The target was a glutathione S-transferase from Caulobacteraceae, a member of an enzyme family known for attaching glutathione to reactive compounds. Its binding site consisted mostly of helices and loops, with charged side chains interspersed among nonpolar patches.

Target sequence: MTAPRLTFYYTPTTCSLASHVALEESGLAFEASRIRLHDPESVEIWRRTNPTGGVPALMSDERLLTENVAILNYVAHLAPDAGLLPDDAFEQAKALSLTAWFASTVHITGRMARAPFRFTSDRAAHEPLTLEGRRRFEANLRRVDGLLAGRDWLVGDRLSVADAYALVFYAWGVVGDYPMAELSHYSALARRMAERPGVQRAMAREKTPPFPS

Starting minibinder, 66 residues: FLHLGFYATSEEDLFQLLKEQARKYIEEGNYEELRKLLTYIHHYLGYFYEDDEFIQEAARRQGLNF

Modelled complex:
């Protein structure tokens, strides 16, 4: 019956914010350890623990778990009273579906817009990739906004892991100069989340600026 | 400055391009665009930012509390 010892590895501004928010909202005790991804020496040391070299990662009693989708699910099950997953099996599957789409599709379009050099060394392709990435990322943000029409949360009637992940892309939209103010439902979600103490703690640790009113 | 991503070959290269642009904004007195650029660096390239004295000092002088 003993809660596991948790260490969460993150880098500010990355997708690790999703699991960071979930951990704070869970009420679980955890240590937060910042990884300096820009420093090759720090990454080399980090790879001794996490061979992928990436974040997020969660150490649970000496067992390492990677990928937001997996970490979000694990945290939700460790703290069922936090309600980070709905009780209904189909609603849980919808939350999984959304987080999988965030990881496989929304994140990748954001990367395409921001970092075309991760896709090809052919510089002639960088501008077309950036412009197409921006178009697709914006379309994905508008899809999230549409899913929130008539709802306070993406799945069920309270904050879930899907909302924690959606907050990442809202933040990326703000900083990337997308028309987030036009996305009234998504903006309302972001404001609702920003009022929560757990979200505030995660954002403060990462020094994430407040979202526009 | 967002168009600088078209020309960058890596995140480190993008950071250097943005630093050069920050110097130009300072020379021009274009502090509104400088603040936007510094906020962008913090959010997309933040781990480069934390070790760079020029960008940190520029942010401090602009009242940005990162």
């Amino acid at each position: 019956m003993t809660a596991p010892r948790l260490t969460f590895y993150y880098t500010p501004t990355t997708c690790s914010l999703a699991s960071h928010v979930a951990l704070e909202e869970s009420g679980l005790a955890f240590e937060a350890s910042r990884i300096r991804l820009h420093d090759p020496e720090s990454v080399e040391i980090w790879r001794r623990t996490n061979p992928t070299g990436g974040v997020p990662a969660l150490m649970s009693d000496e067992r390492l778990l990677t990928e937001n989708v997996a970490i979000l699910n694990y945290v939700a099950h460790l703290a069922p009273d936090a309600g980070l997953l709905p009780d209904d099996a189909f609603e849980q599957a919808k939350a999984l579906s959304l987080t999988a789409w965030f990881a496989s599709t929304v994140h990748i379009t954001g990367r395409m817009a921001r970092a075309p050099f991760r896709f090809t060394s052919d510089r002639a392709a960088h501008e077309p990739l950036t412009l197409e990435g921006r178009r697709r990322f914006e379309a994905n943000l508008r899809r999230v906004d549409g899913l929130l029409a008539g709802r306070d949360w993406l799945v069920g009637d309270r904050l879930s892991v899907a909302d924690a992940y959606a907050l990442v892309f809202y933040a990326w939209g703000v900083v990337g100069d997308y028309p987030m103010a036009e996305l009234s439902h998504y903006s309302a979600l972001a404001r609702r989340m920003a009022e929560r103490p757990g979200v505030q703690r995660a954002m403060a640790r990462e020094k994430t600026p407040p979202f526009p009113s | 400055f967002l168009h600088l991503g078209f020309y960058a070959t890596s995140e480190e290269d993008l950071f250097q391009l943005l630093k050069e642009q920050a110097r130009k904004y300072i020379e021009e007195g274009n502090y509104e665009e400088l603040r936007k650029l510094l906020t962008y660096i913090h959010h997309y390239l933040g781990y480069f930012y934390e070790d760079d004295e020029f960008i940190q000092e520029a942010a401090r002088r602009q009242g940005l509390n990162f």

The site took in the target's Thr11 and Thr13, the stretch from Arg34 to Asp39, a largely helical region from Arg114 to Arg134, and patches around Val175 and Pro209. Each variant carried one mutation in the binder and was compared with the reference, the best design up to that point. All structures and effects on binding were computed, so they are plausible estimates and not measurements.

## Variant 1: Phe6Ala

Phe6Ala was predicted to render the binder more potent than the starting design. In the binder's first helix, Phe6 had rested against the target's Glu127, Thr130 and Leu131. Alanine kept the Glu127 contact and lay against the target's His126, to which its backbone formed a hydrogen bond. Elsewhere, binder Leu2 reached target Gly176 and binder Glu11 gained a salt bridge to target Arg114, while binder His43 left target Pro209. The smaller side chain probably let the helix sit closer. This variant became the reference.

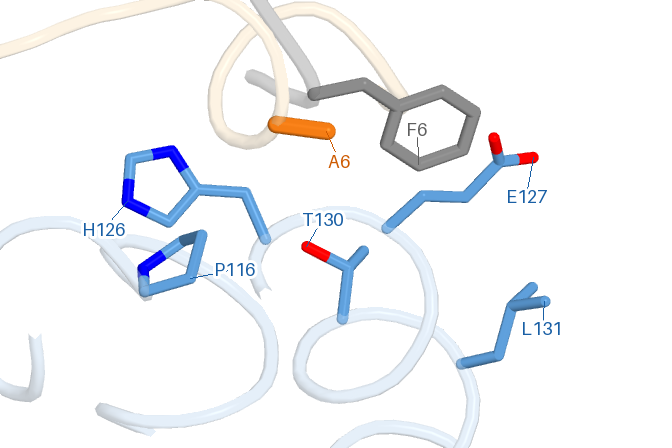
Phe6Ala near target His126, Glu127, Thr130 and Leu131, with the old side chain gray, the new one orange and the target's residues blue. In every panel, a dashed line is a polar contact in that particular model; the text follows the consensus of the predictions, so the two can differ.

## Variant 2: Leu2Lys

In the prediction, Leu2Lys made binding weaker. Leu2, in a binder loop, had lain against the target's Gly176 and Asp177. Lysine formed a salt bridge with Asp177 but left Gly176, and the bridge from binder Glu11 to target Arg114 also disappeared. The new charge pair apparently did not repay these losses.

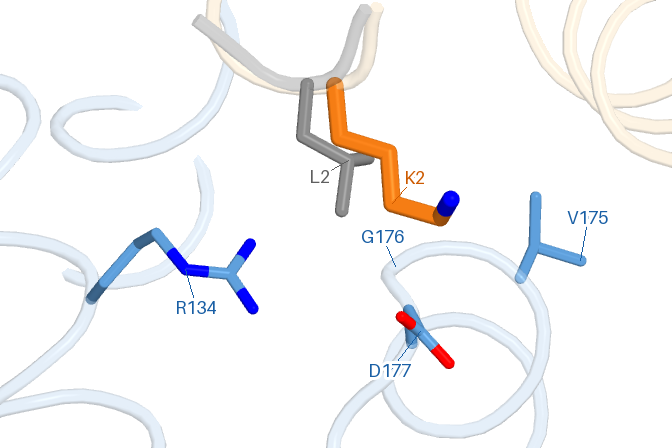
Leu2Lys beside target Gly176 and Asp177.

## Variant 3: Leu14Ala

With Leu14Ala, modelled binding went down sharply. Leu14, in the binder's second helix, had leaned on the target's Phe117, and the alanine variant could not be placed reliably on the target. Shortening the side chain probably removed important nonpolar contact with the aromatic ring, although it may also have unsettled the binder's own fold.

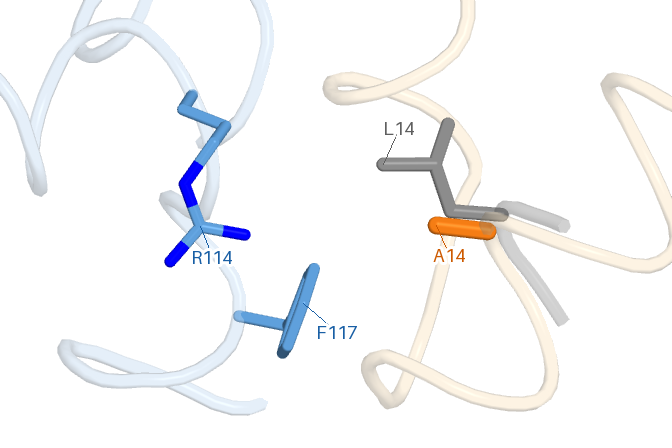
Leu14Ala with target Arg114 and Phe117.

## Variant 4: Ala6Leu

Ala6Leu was predicted to leave the binder less potent than the reference. Ala6 had fitted against the target's His126 and Glu127, whereas leucine yielded no dependable bound arrangement. Together with the phenylalanine result, this suggested that bulk here kept the binder's backbone away from His126.

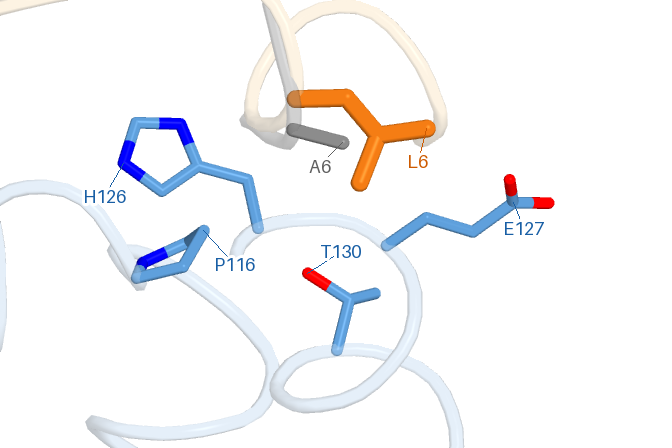
Ala6Leu near target Pro116, His126 and Glu127.

## Variant 5: Glu11Lys

As computed, Glu11Lys weakened binding. From the binder's second helix, Glu11 had formed salt bridges with the target's Arg114 and Arg118 while touching its Phe117. Lysine retained only the ring contact and brought a positive charge close to Arg118, so attraction probably gave way to repulsion.

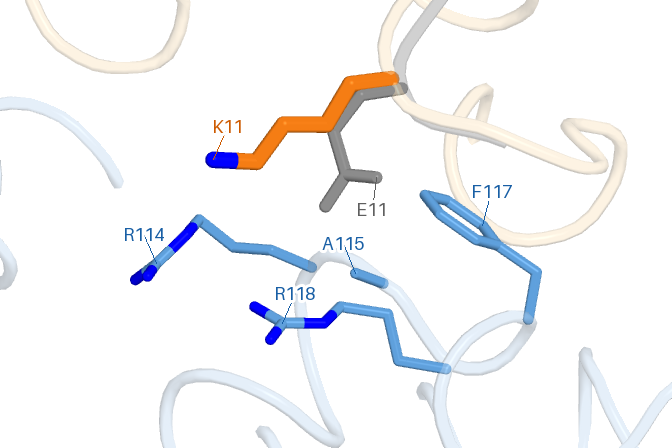
Glu11Lys with target Arg114, Phe117 and Arg118.

## Variant 6: Glu50Asp

With Glu50Asp, predicted binding fell. Glu50, in the binder's fourth helix, had paired with both Arg34 and Arg36 of the target. Aspartate held only Arg34, and binder His42 lost contact with target Pro209. The charge was unchanged, but a side chain one methylene shorter seemed unable to reach both arginines.

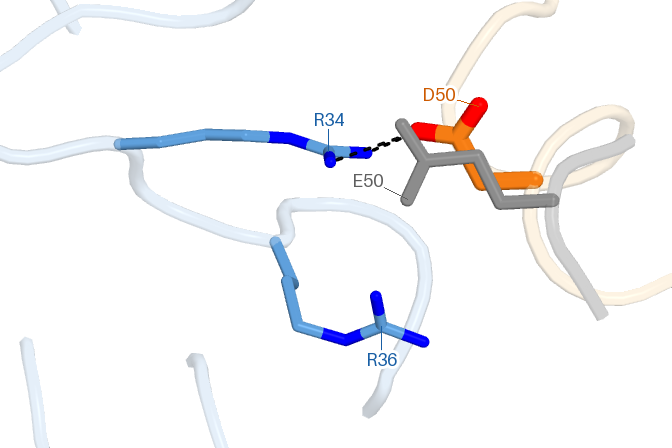
Glu50Asp beside target Arg34 and Arg36.

## Variant 7: Thr9Met

Thr9Met was predicted to render the binder far less potent. Thr9, in the loop between the binder's first two helices, had rested on the target's Arg123. With methionine, the binder's position on the target became uncertain. A long, flexible side chain may have fitted poorly where a short, branched, polar one had sat, but no new contacts were available to support that reading.

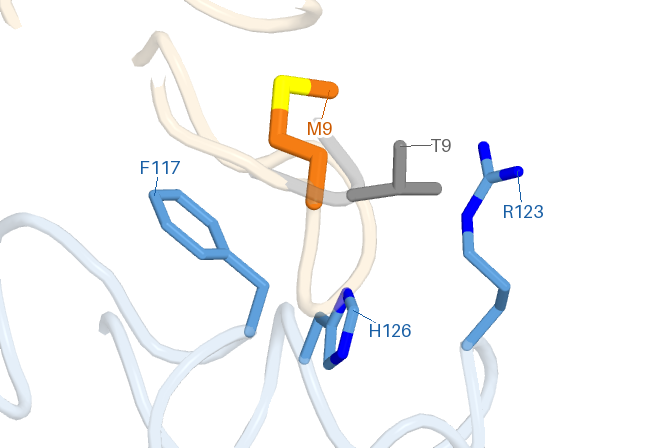
The Thr9Met variant overlaid on the reference's pose, with target Phe117, Arg123 and His126.

## Variant 8: Leu2Arg

In the prediction, Leu2Arg made little difference to binding. Like lysine, arginine formed a salt bridge with the target's Asp177, but it also preserved leucine's contact with Gly176 and added a hydrogen bond to the backbone of target Val175. This may explain why it fared better than lysine. The cost of stripping water from a charged group perhaps offset its new bonds, and the reference kept Leu2.

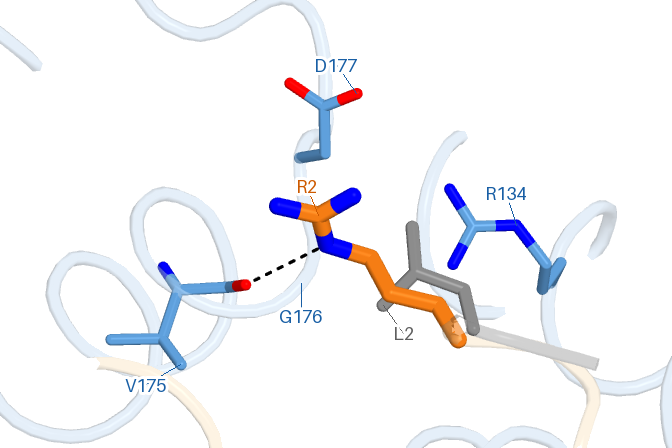
Leu2Arg near target Val175, Gly176 and Asp177.

## Variant 9: Ser10Gln

With Ser10Gln, computed binding went down. At this binder loop position, serine and glutamine both only grazed the target's Phe117. Binder His42 lost its contact with target Pro209, but nothing at the mutated position explained the decline.

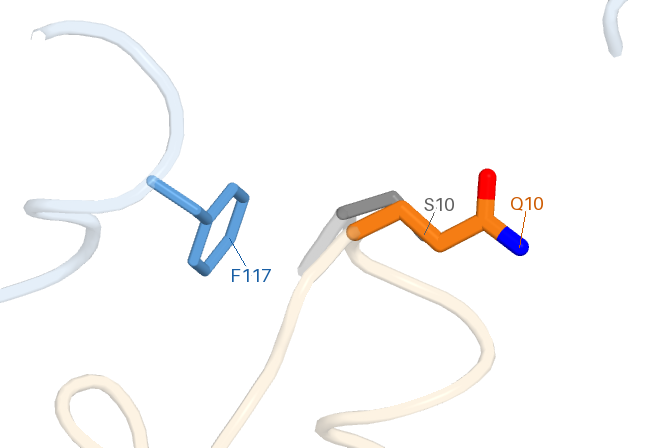
Ser10Gln beside target Phe117.

## Variant 10: Ser10Asn

Ser10Asn was predicted to leave the binder about as potent as the reference. Asparagine, like serine, made only glancing contact with the target's Phe117. The loop seemed to tolerate this shorter amide better than glutamine, and Ser10 was retained.

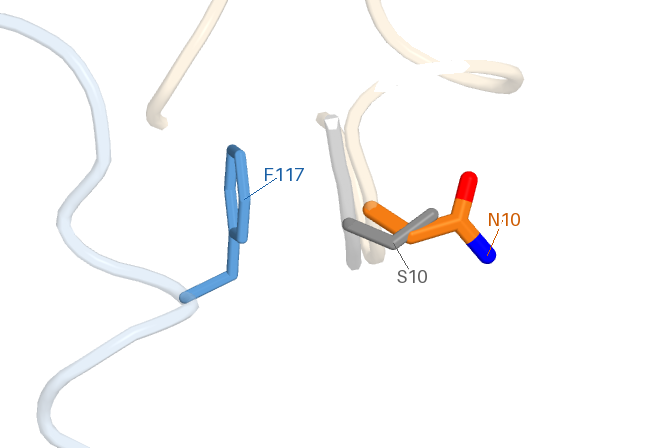
Ser10Asn beside target Phe117.

## Variant 11: Ala6Gly

As modelled, Ala6Gly made binding weaker. Alanine's fit against the target's His126 and Glu127 gave way to a complex too uncertain to interpret. Glycine offers no side chain for packing and tends to loosen helices. Alanine thus appeared to strike a balance between glycine and the bulkier leucine and phenylalanine.

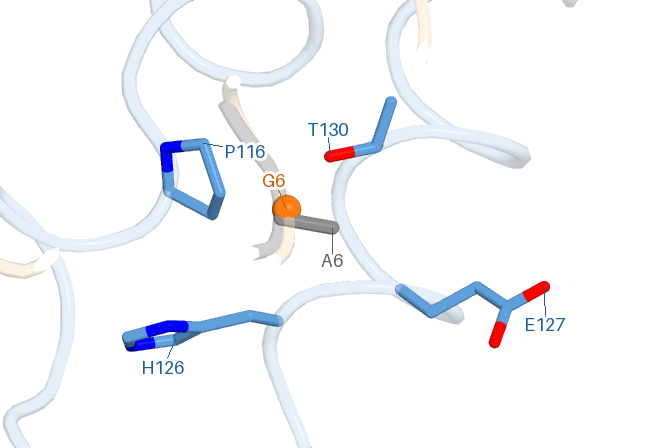
Ala6Gly near target His126, Glu127 and Thr130.

## Variant 12: Glu11Asn

With Glu11Asn, predicted binding declined. Asparagine still touched the target's Phe117 but lacked glutamate's salt bridges to Arg114 and Arg118. Since a neutral replacement also fell short, the negative charge itself probably mattered, beyond simply avoiding repulsion.

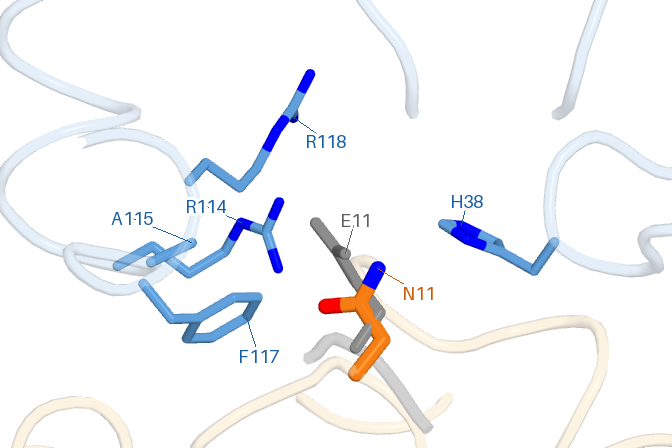
Glu11Asn with target Arg114, Phe117 and Arg118.

## Variant 13: Tyr47Glu

Tyr47Glu was predicted to render the binder far more potent. In the binder's fourth helix, Tyr47 had lain against the target's Thr11 and His38, hydrogen bonding to His38 through its own backbone. Glutamate instead ran along target Arg36, Leu37 and His38 and formed hydrogen bonds to the backbone of the latter two. Binder Glu11 also reached His38, while binder His42 left target Pro209.

A carboxylate is well suited to accepting hydrogen bonds from successive backbone NH groups, and the nearby arginine probably favored its charge. This variant, carrying Phe6Ala and Tyr47Glu, became the reference.

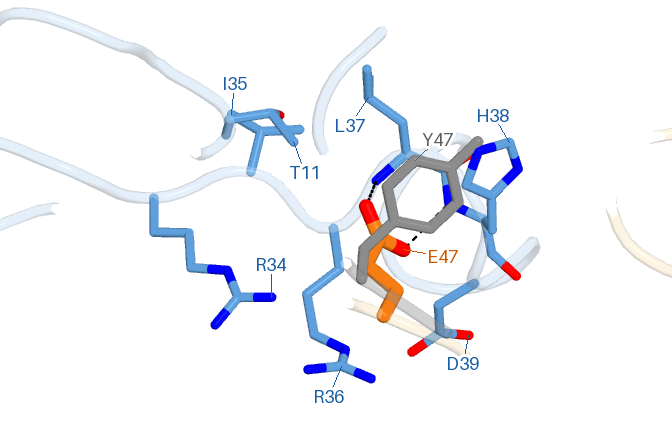
Tyr47Glu with target Thr11, Arg36, Leu37 and His38.

## Variant 14: Glu11Lys

Applied to the new reference, Glu11Lys made predicted binding much weaker. Lysine remained against the target's Phe117 but lost the contact with His38 and the salt bridges to Arg114 and Arg118. The hydrogen bonds of binder Glu47 evidently could not compensate for a reversed charge at this basic patch.

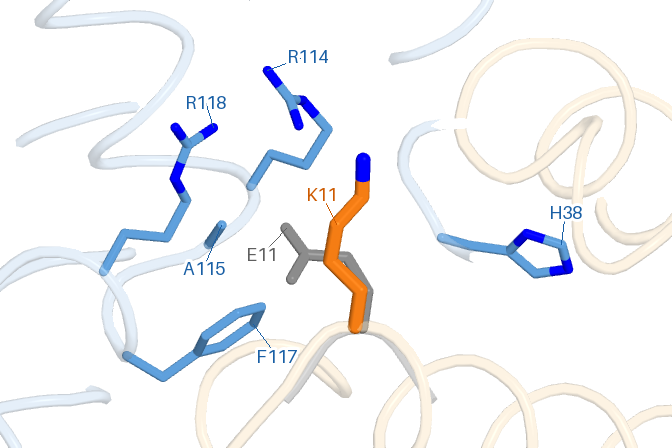
Glu11Lys near target His38, Arg114, Phe117 and Arg118.

## Variant 15: Tyr44Phe

With Tyr44Phe, modelled binding went up. Tyr44, in the binder's third helix, had nestled among the target's Arg114, Trp172 and Val175, with a hydrogen bond to the backbone of Trp172. Phenylalanine kept the packing without that bond. Binder His43 gained a hydrogen bond to the backbone of target Thr13, and binder Glu11 lost its bridge to Arg114. Burying the hydroxyl may have cost more than its bond returned, or its removal may have let the helix settle differently. The mutation was kept.

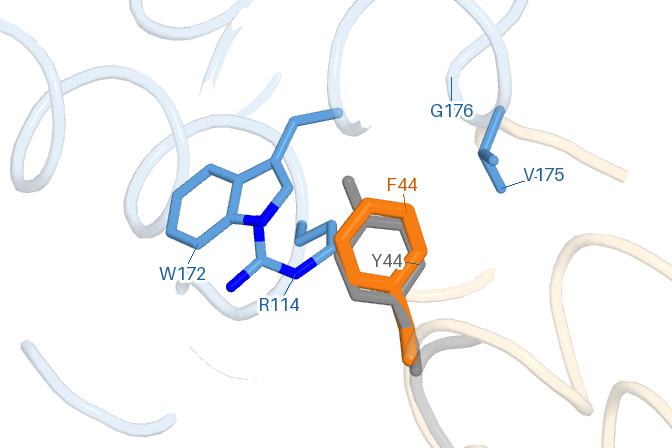
Tyr44Phe among target Arg114, Trp172 and Val175.

## The resulting interface

The best design combined Phe6Ala, Tyr47Glu and Tyr44Phe. It was predicted to bind far better than the starting design, with a confidently modelled interface.

Final sequence: FLHLGAYATSEEDLFQLLKEQARKYIEEGNYEELRKLLTYIHHFLGEFYEDDEFIQEAARRQGLNF

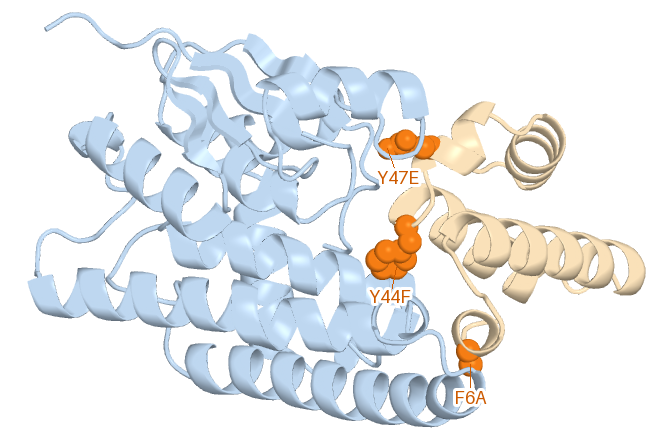
The final complex, with the target pale blue, the binder pale orange and the side chains changed by Phe6Ala, Tyr44Phe and Tyr47Glu as orange spheres.

The predictions favored acidic binder residues along the target's basic patches: Glu11 facing Arg118, Glu47 holding the backbone of Leu37 and His38, and Glu50 spanning Arg34 and Arg36. They also favored nonpolar binder residues of suitable size, with Ala6 against target His126, Leu14 near target Phe117, and Phe44 against target Trp172 and Val175. In the binder's loops, position 2 accepted leucine or arginine, position 9 preferred threonine to methionine, and position 10 accepted serine or asparagine.

The binder changes that the predictions disfavored were bulk or glycine at position 6, a neutral or positive residue at 11, shortened side chains at 14 and 50, lysine at 2, methionine at 9 and glutamine at 10. An extra salt bridge or hydrogen bond did not by itself improve predicted binding, so charge appeared to need matching reach and packing.